The target is the PPIase FKBP-type domain of mouse peptidyl-prolyl cis-trans isomerase FKBP7.

Target sequence: GDLLNAHYDGYLAKDGSKFYCSRTQDEGHPKWFVLGVGHVIKGLDIAMMDMCPGEKRKVIIPPSFAYGKEGYAEGKIPPNATLMFEIELYAVT

Starting nanobody, numbered sequentially along the chain: QVQLQESGGGLVQAGGSLRLSCAASGSVSSDYYRTWYRQAPGKQREWVATMLPNGRIKYASSVEGRFTLSRDNAKNTVYLQMNSLKPEDTAVYYCNLGNEFEQYWGQGTQVTVSS

Co-folded model of the target and the binder:
């Protein structure tokens, strides 16, 4: 149940195309969410579980820990997509 | 774009009950979780409860058994029923909707529990 504050960018691992940048949202403020309760996909929960404030991490997330065979946003993230996220953690409270 | 308005806060004696509401307007996505947080003066913001898009509900251990989260989909409104209130529940309660990509916050509603 830790409350985290982070920026992250998401890419499709297949071709490196970027589908998300948190820095272009909410006047550039890092995102707040709760670890381990379903606020983010399982792969992000696992990756951030052992990160420290100030840490940057690049993670590869298989579809079973991401959006699976359903995908997201009508093909913005296609079915069975492996994702890469670049994560910067700012705070844990 | 989503706007959130919390309501239902107030002053109540210990052991009493309050029901908070979070009304959402705008383009509310079906994949948003709905979460309550609280923050007392001089303390860190604390997670209270989350309703996931699939309807599953999770509570912080400090409130489980006393607080109940529910929703009215027709009104885009989430309710937090708070029973058996204690002075340590005193805080500003904030509603939050979102997913890993988008988040929206309400302005907060004050809950004060007197001993």
């Amino acid at each position: 149940g830790d409350l985290l504050n982070a920026h992250y960018d998401g890419y499709l691992a297949k071709d490196g195309s970027k589908f998300y940048c948190s820095r272009t949202q909410d006047e550039g403020h890092p995102k707040w969410f709760v670890l381990g309760v379903g606020h983010v996909i399982k792969g992000l929960d696992i990756a951030m579980m052992d990160m420290c404030p100030g840490e940057k991490r690049k993670v590869i997330i298989p579809p079973s820990f991401a959006y699976g065979k359903e995908g997201y946003a009508e093909g913005k993230i296609p079915p069975n997509a492996t994702l890469m996220f670049e994560i910067e953690l700012y705070a844990v409270t | 774009q989503v706007q959130l308005q919390e309501s239902g806060g107030g002053l109540v004696q210990a052991g009493g009950s309050l029901r908070l509401s979070c009304a959402a307007s705008g383009s509310v996505s079906s994949d948003y979780y709905r979460t309550w947080y609280r923050q007392a003066p001089g303390k860190q913001r604390e997670w209270v409860a989350t309703m996931l898009p699939n309807g599953r509900i999770k509570y912080a251990s400090s409130v489980e058994g006393r607080f109940t989260l529910s929703r009215d989909n027709a009104k885009n409104t989430v309710y937090l029923q708070m029973n058996s209130l204690k002075p340590e529940d005193t805080a500003v309660y904030y509603c939050n909707l979102g997913n890993e990509f988008e988040q929206y916050w309400g302005q907060g509603t004050q809950v004060t529990v007197s001993s």

All structures and binding outcomes here are predictions from a modeled interface, not measurements.

Introducing p.Glu102Arg into the binder leaves its predicted affinity about the same. Glu102, in CDR3, only grazes target Lys31, and arginine finds no lasting partner. With little contact either way, the charge reversal seems to matter little here. The starting design remains the parent, the best design so far and the basis for the next.

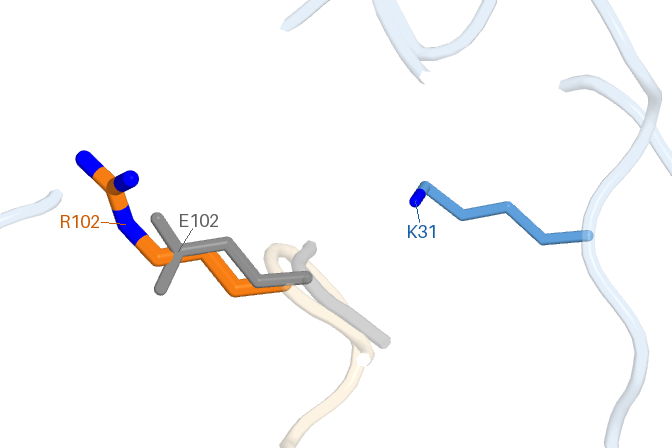
The p.Glu102Arg substitution near target Lys31, with the old side chain gray, the new one orange and target residues blue. Throughout, dashed lines are the polar contacts of just the one model drawn; a bond that most other predictions lack is treated as absent in the text.

Per the model, p.Tyr33Gly moves binding downward from the parent. Tyr33, in CDR1, rests against target His39, a contact glycine cannot supply. Binder Thr35 and Thr50 also lose hold of His39, although binder Leu52 gains contact with target Val37. The ring probably helps organize several residues around the histidine, and it stays.

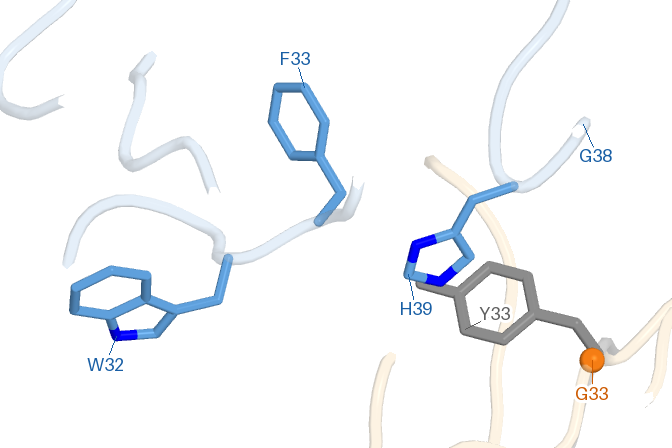
The p.Tyr33Gly substitution with target Trp32, Phe33, Gly38 and His39.

The p.Thr35Ser design is probably looser than the parent. Serine keeps this CDR1 position's hydrogen bond to target His39 but loses the packing against it, and binder Glu100 loses its bond to the target's Ile41 backbone. Threonine's methyl group appears useful, so the parent stands.

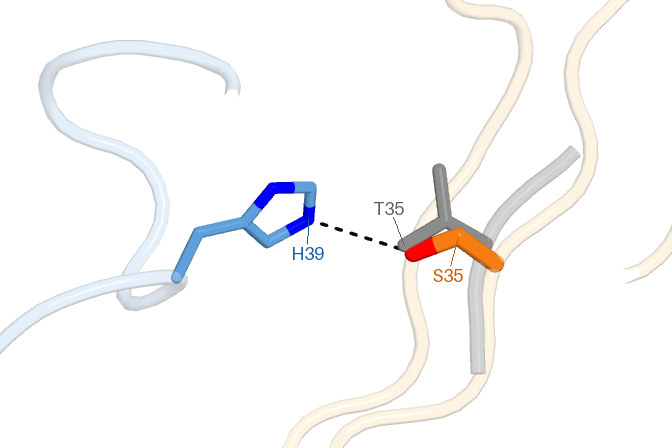
The p.Thr35Ser substitution beside target His39.

Next, p.Leu52Val/p.Asn99Lys is expected to weaken the complex greatly. In the parent, Leu52 of CDR2 lies against target Gly38, and Asn99 of CDR3 hydrogen-bonds to target Tyr72. The model cannot place this design reliably, so its contacts are unknown. Shortening one side chain or lengthening and charging the other could be responsible, and neither is kept.

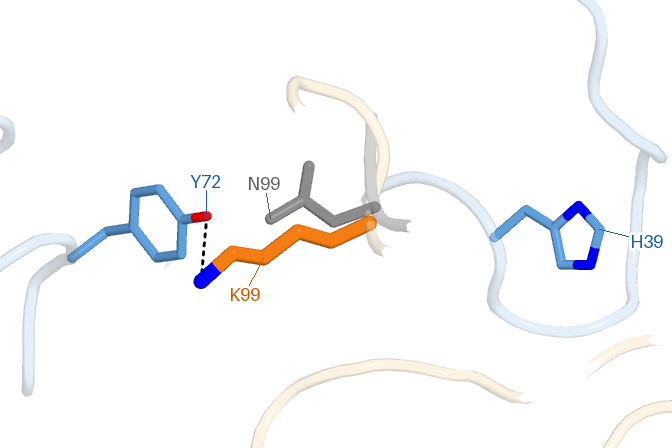
The p.Asn99Lys substitution with target His39 and Tyr72.

Once p.Thr35Val/p.Glu100Met is in the sequence, predicted affinity is higher. Val35 gives up the hydrogen bond to target His39 but keeps the packing, the reverse of serine. In CDR3, Met100 loses glutamate's hydrogen bonds to target Tyr67 and the Ile41 backbone, while keeping the backbone bond to Tyr8. Its side chain extends the contact with target Val40 to Tyr8, Ile41, Leu44 and Phe85. Such a hydrophobic pocket plausibly suits a flexible, nonpolar chain better than a carboxylate, although the two substitutions' contributions cannot be separated. This design becomes the parent.

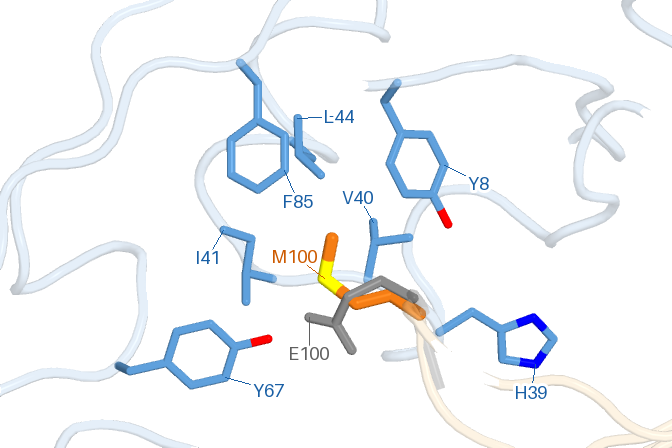
The p.Glu100Met substitution among target Tyr8, His39, Val40, Ile41, Leu44, Tyr67 and Phe85.

Modeled engagement of the target by the p.Phe101Tyr design wanes sharply. Phe101, in CDR3, nestles among target Phe19, Tyr20, Tyr67 and Tyr72. Tyrosine loses the Tyr67 contact but adds a backbone hydrogen bond to target Lys31, while binder Asp31 comes to rest on Tyr72. The hydroxyl may be awkward to accommodate in this parent, but these modest shifts hardly explain so large a drop. Phenylalanine is retained.

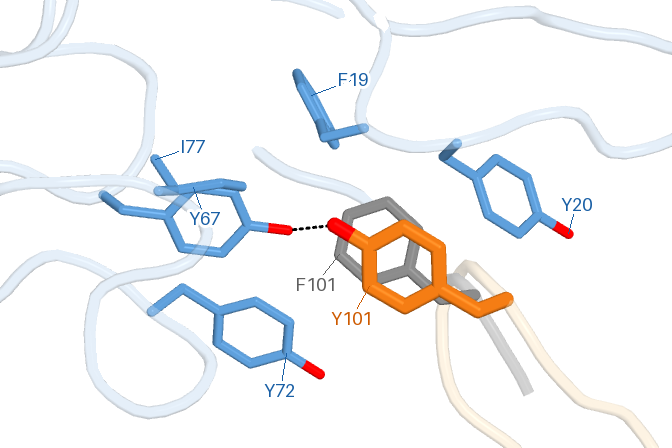
The p.Phe101Tyr substitution among target Phe19, Tyr20, Tyr67, Tyr72 and Ile77.

Introducing p.Gln103Glu keeps predicted affinity near the parent's. This CDR3 position loses its hydrogen bond to the backbone of target Trp32. Glutamate instead lies against target Lys31 and close to the like-charged Asp26. The new contact may offset the lost bond and the repulsion, and the substitution is not carried forward.

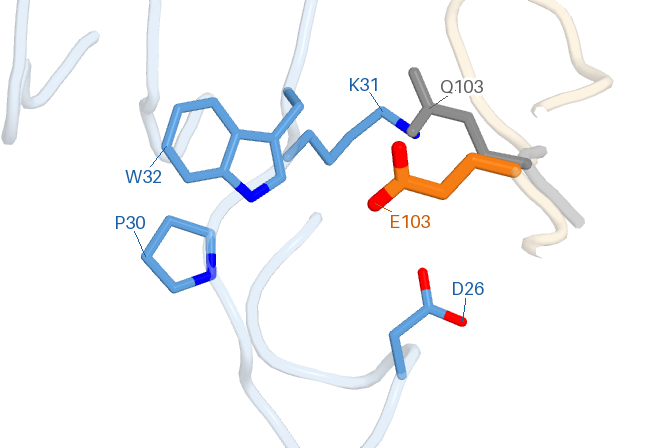
The p.Gln103Glu substitution with target Asp26, Pro30, Lys31 and Trp32.

With p.Phe101Lys, modeled binding moves far below that of the parent. Lysine keeps the backbone bond and packing with target Tyr20 but loses Phe19, Tyr67 and Tyr72. Neighboring binder Met100 also stops packing against target Tyr8. A slender, charged chain seems a poor replacement for a flat ring in this aromatic cluster, and the parent is unchanged.

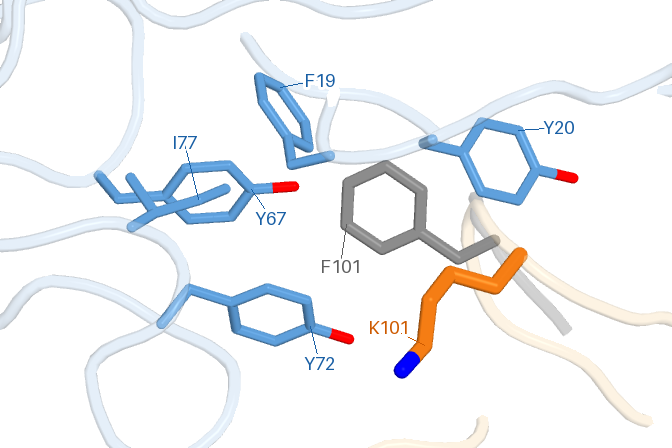
The p.Phe101Lys substitution among target Phe19, Tyr20, Tyr67, Tyr72 and Ile77.

The p.Leu52Phe design is probably tighter than the parent. Leucine touches only target Gly38, whereas phenylalanine spans Val37, Gly38 and His39. Binder Tyr33 and Lys58 also gain hydrogen bonds to the backbones of His39 and Val37, respectively. Glycine leaves a loop's backbone exposed, and a broad ring probably covers that surface well and helps seat its neighbors. This design is the new parent.

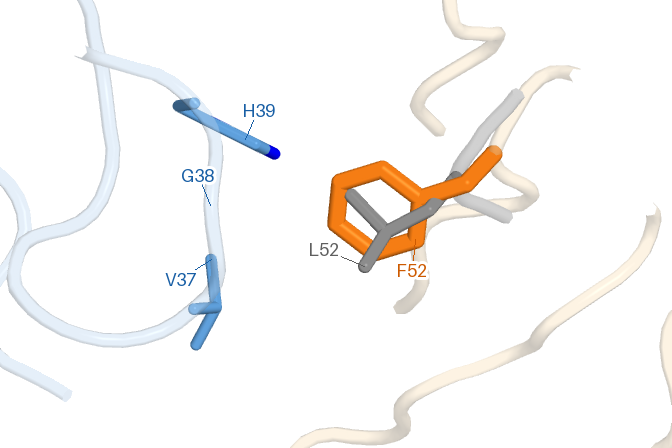
The p.Leu52Phe substitution with target Val37, Gly38 and His39.

The combination p.Asp31Pro/p.Phe52Ala is expected to weaken the complex substantially. Asp31, in CDR1, only brushes target Tyr72 in this parent, and proline makes no stable contact. Ala52 loses the whole target stretch from Val37 to His39. The binder's Tyr33 backbone-directed bond disappears, its Lys58 bond shifts to target Gly36, and its Phe101 leaves target Phe85. Removing the ring is a plausible cause, but proline may also distort CDR1. Both substitutions are dropped.

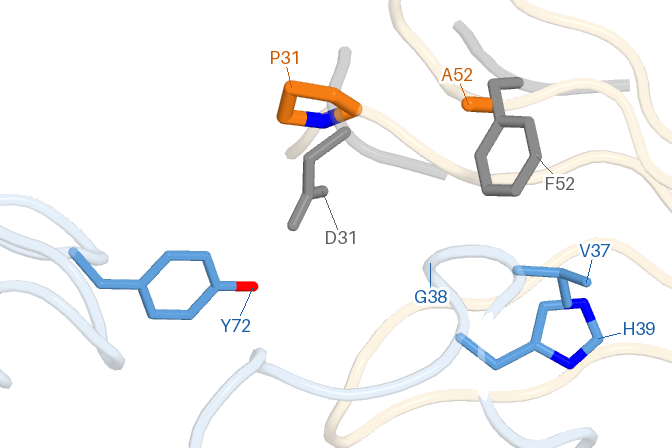
The p.Phe52Ala and p.Asp31Pro substitutions with target Val37, Gly38, His39 and Tyr72.

Once p.Tyr33Ser/p.Met100Tyr is in place, predicted affinity is much lower. No dependable binding arrangement emerges. Serine removes the ring that leans on target His39 and bonds to its backbone, while tyrosine brings a rigid, polar-tipped ring to methionine's hydrophobic pocket. Either could be harmful, and the parent is kept.

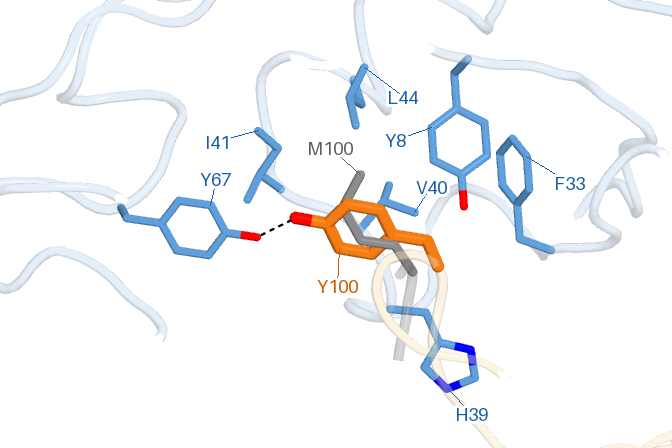
The p.Met100Tyr substitution among target Tyr8, Phe33, His39, Val40, Ile41, Leu44 and Tyr67.

Predicted engagement by the p.Tyr33Thr/p.Met100Trp design falls steeply, again without a trustworthy structure. Threonine is probably too short to replace Tyr33 against target His39, and tryptophan may overfill the pocket around target Ile41 and Leu44. Since shrinking position 33 to glycine is unfavorable by itself, these paired designs do not establish that position 100 rejects rings. The parent stands.

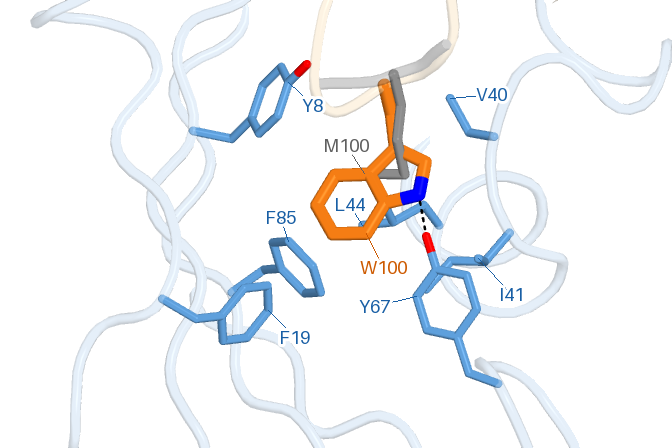
The p.Met100Trp substitution among target Tyr8, Phe19, Val40, Ile41, Leu44, Tyr67 and Phe85.

Introducing p.Phe101Tyr into the current parent, which carries Phe52, greatly lowers predicted affinity. This time tyrosine keeps target Phe19, Tyr20, Tyr67 and Tyr72, exchanges Phe85 for Ile77, and hydrogen-bonds to Tyr67. The contacts look reasonable and do not account for the size of the loss. An added hydrogen bond does not guarantee improvement, and the design is set aside.

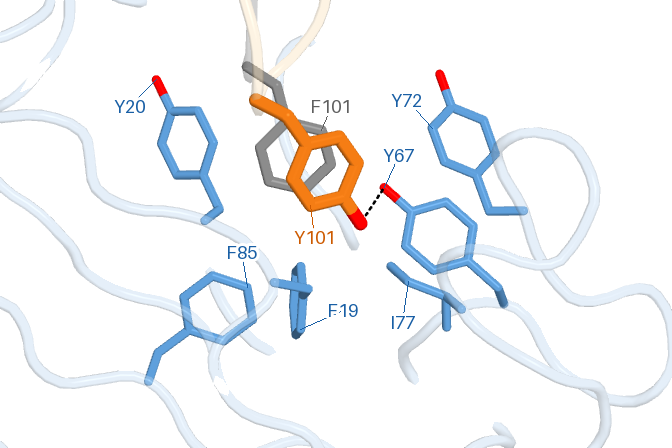
The p.Phe101Tyr substitution among target Phe19, Tyr20, Tyr67, Tyr72, Ile77 and Phe85.

Per the model, p.Phe101Leu shifts binding downward. Leucine holds target Tyr20 and Tyr72 but loses Phe19, Tyr67 and Phe85, and the binder's framework Trp47 loses target Val37. The penalty is milder than lysine's in the earlier parent, suggesting that nonpolar character helps but does not replace the ring's breadth. Phe101 stays.

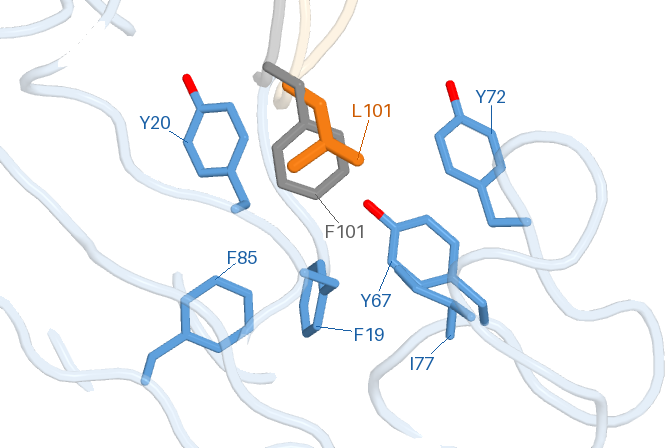
The p.Phe101Leu substitution among target Phe19, Tyr20, Tyr67, Tyr72, Ile77 and Phe85.

The p.Phe101Tyr/p.Glu102Arg design is probably tighter than the parent. Tyr101 again sits in the aromatic cluster, hydrogen-bonding to target Tyr67 and losing Phe85. Where Glu102 has no steady partner, Arg102 forms a salt bridge with target Asp26, and the backbone of binder Gln103 bonds to Asp26 too. Tyrosine alone fares poorly in this same parent, so arginine makes the difference, perhaps by anchoring CDR3. Yet arginine alone is neutral in the starting design, so its benefit appears to depend on the surrounding sequence. The pair is carried forward into a new parent.

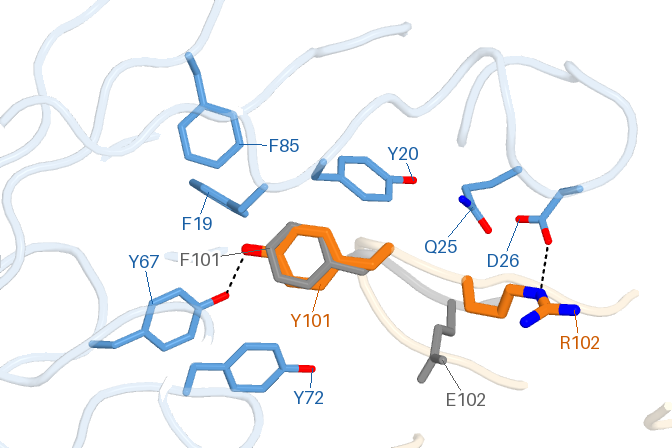
The p.Phe101Tyr and p.Glu102Arg substitutions with target Phe19, Tyr20, Gln25, Asp26, Tyr67, Tyr72 and Phe85.

In turn, p.Lys58Trp/p.Gln103Asp is expected to weaken the complex severely. In the parent, Lys58 of CDR2 rests on target Val37, while Gln103 touches target Lys31 and hydrogen-bonds to Asp26 and the Trp32 backbone. The new design cannot be positioned with confidence. Tryptophan may crowd the Val37 loop, or aspartate may repel Asp26, though glutamate is tolerated at position 103 in an earlier parent. Neither substitution is kept.

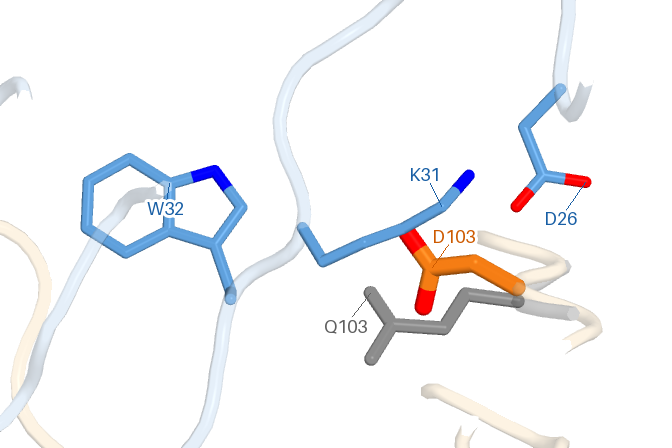
The p.Gln103Asp substitution, laid onto the parent's pose, with target Asp26, Lys31 and Trp32.

The best design overall carries p.Thr35Val/p.Leu52Phe/p.Glu100Met/p.Phe101Tyr/p.Glu102Arg. It is predicted to bind far better than the starting nanobody, with a confidently modeled interface.

Final sequence: QVQLQESGGGLVQAGGSLRLSCAASGSVSSDYYRVWYRQAPGKQREWVATMFPNGRIKYASSVEGRFTLSRDNAKNTVYLQMNSLKPEDTAVYYCNLGNMYRQYWGQGTQVTVSS

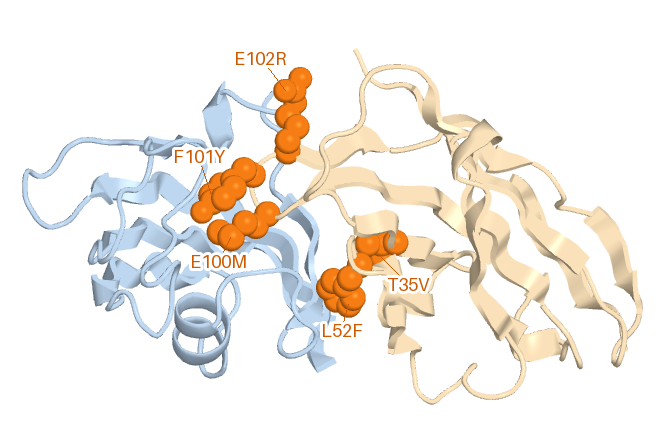
The final complex, with the target pale blue, the binder pale orange and side chains that differ from the start as orange spheres.

For this target, the predictions favor a binder that fills the hydrophobic pocket and aromatic cluster with CDR3 and covers the Val37 to His39 loop with CDR1 and CDR2. At binder position 100, flexible, nonpolar methionine suits the pocket of target Tyr8, Val40, Ile41, Leu44 and Phe85, though its gain is seen only alongside Val35. Position 101 calls for an aromatic ring among target Phe19, Tyr20, Tyr67 and Tyr72: phenylalanine, or tyrosine when accompanied by Arg102 reaching target Asp26. On the loop, the model prefers binder Tyr33, a broad ring at 52, and a branched side chain at 35 that packs against target His39. Binder Asn99 and Gln103 add polar links, while framework Tyr37, Arg45 and Trp47, never varied here, supply further packing.

The predictions disfavor small residues at binder position 33, serine at 35, and lysine or leucine at 101, as well as Tyr101 without Arg102. Small residues at 52, rings at 100, Pro31, Trp58, Lys99 and Asp103 also deserve caution, but each appears only in an unfavorable pair, so its individual cost is unknown.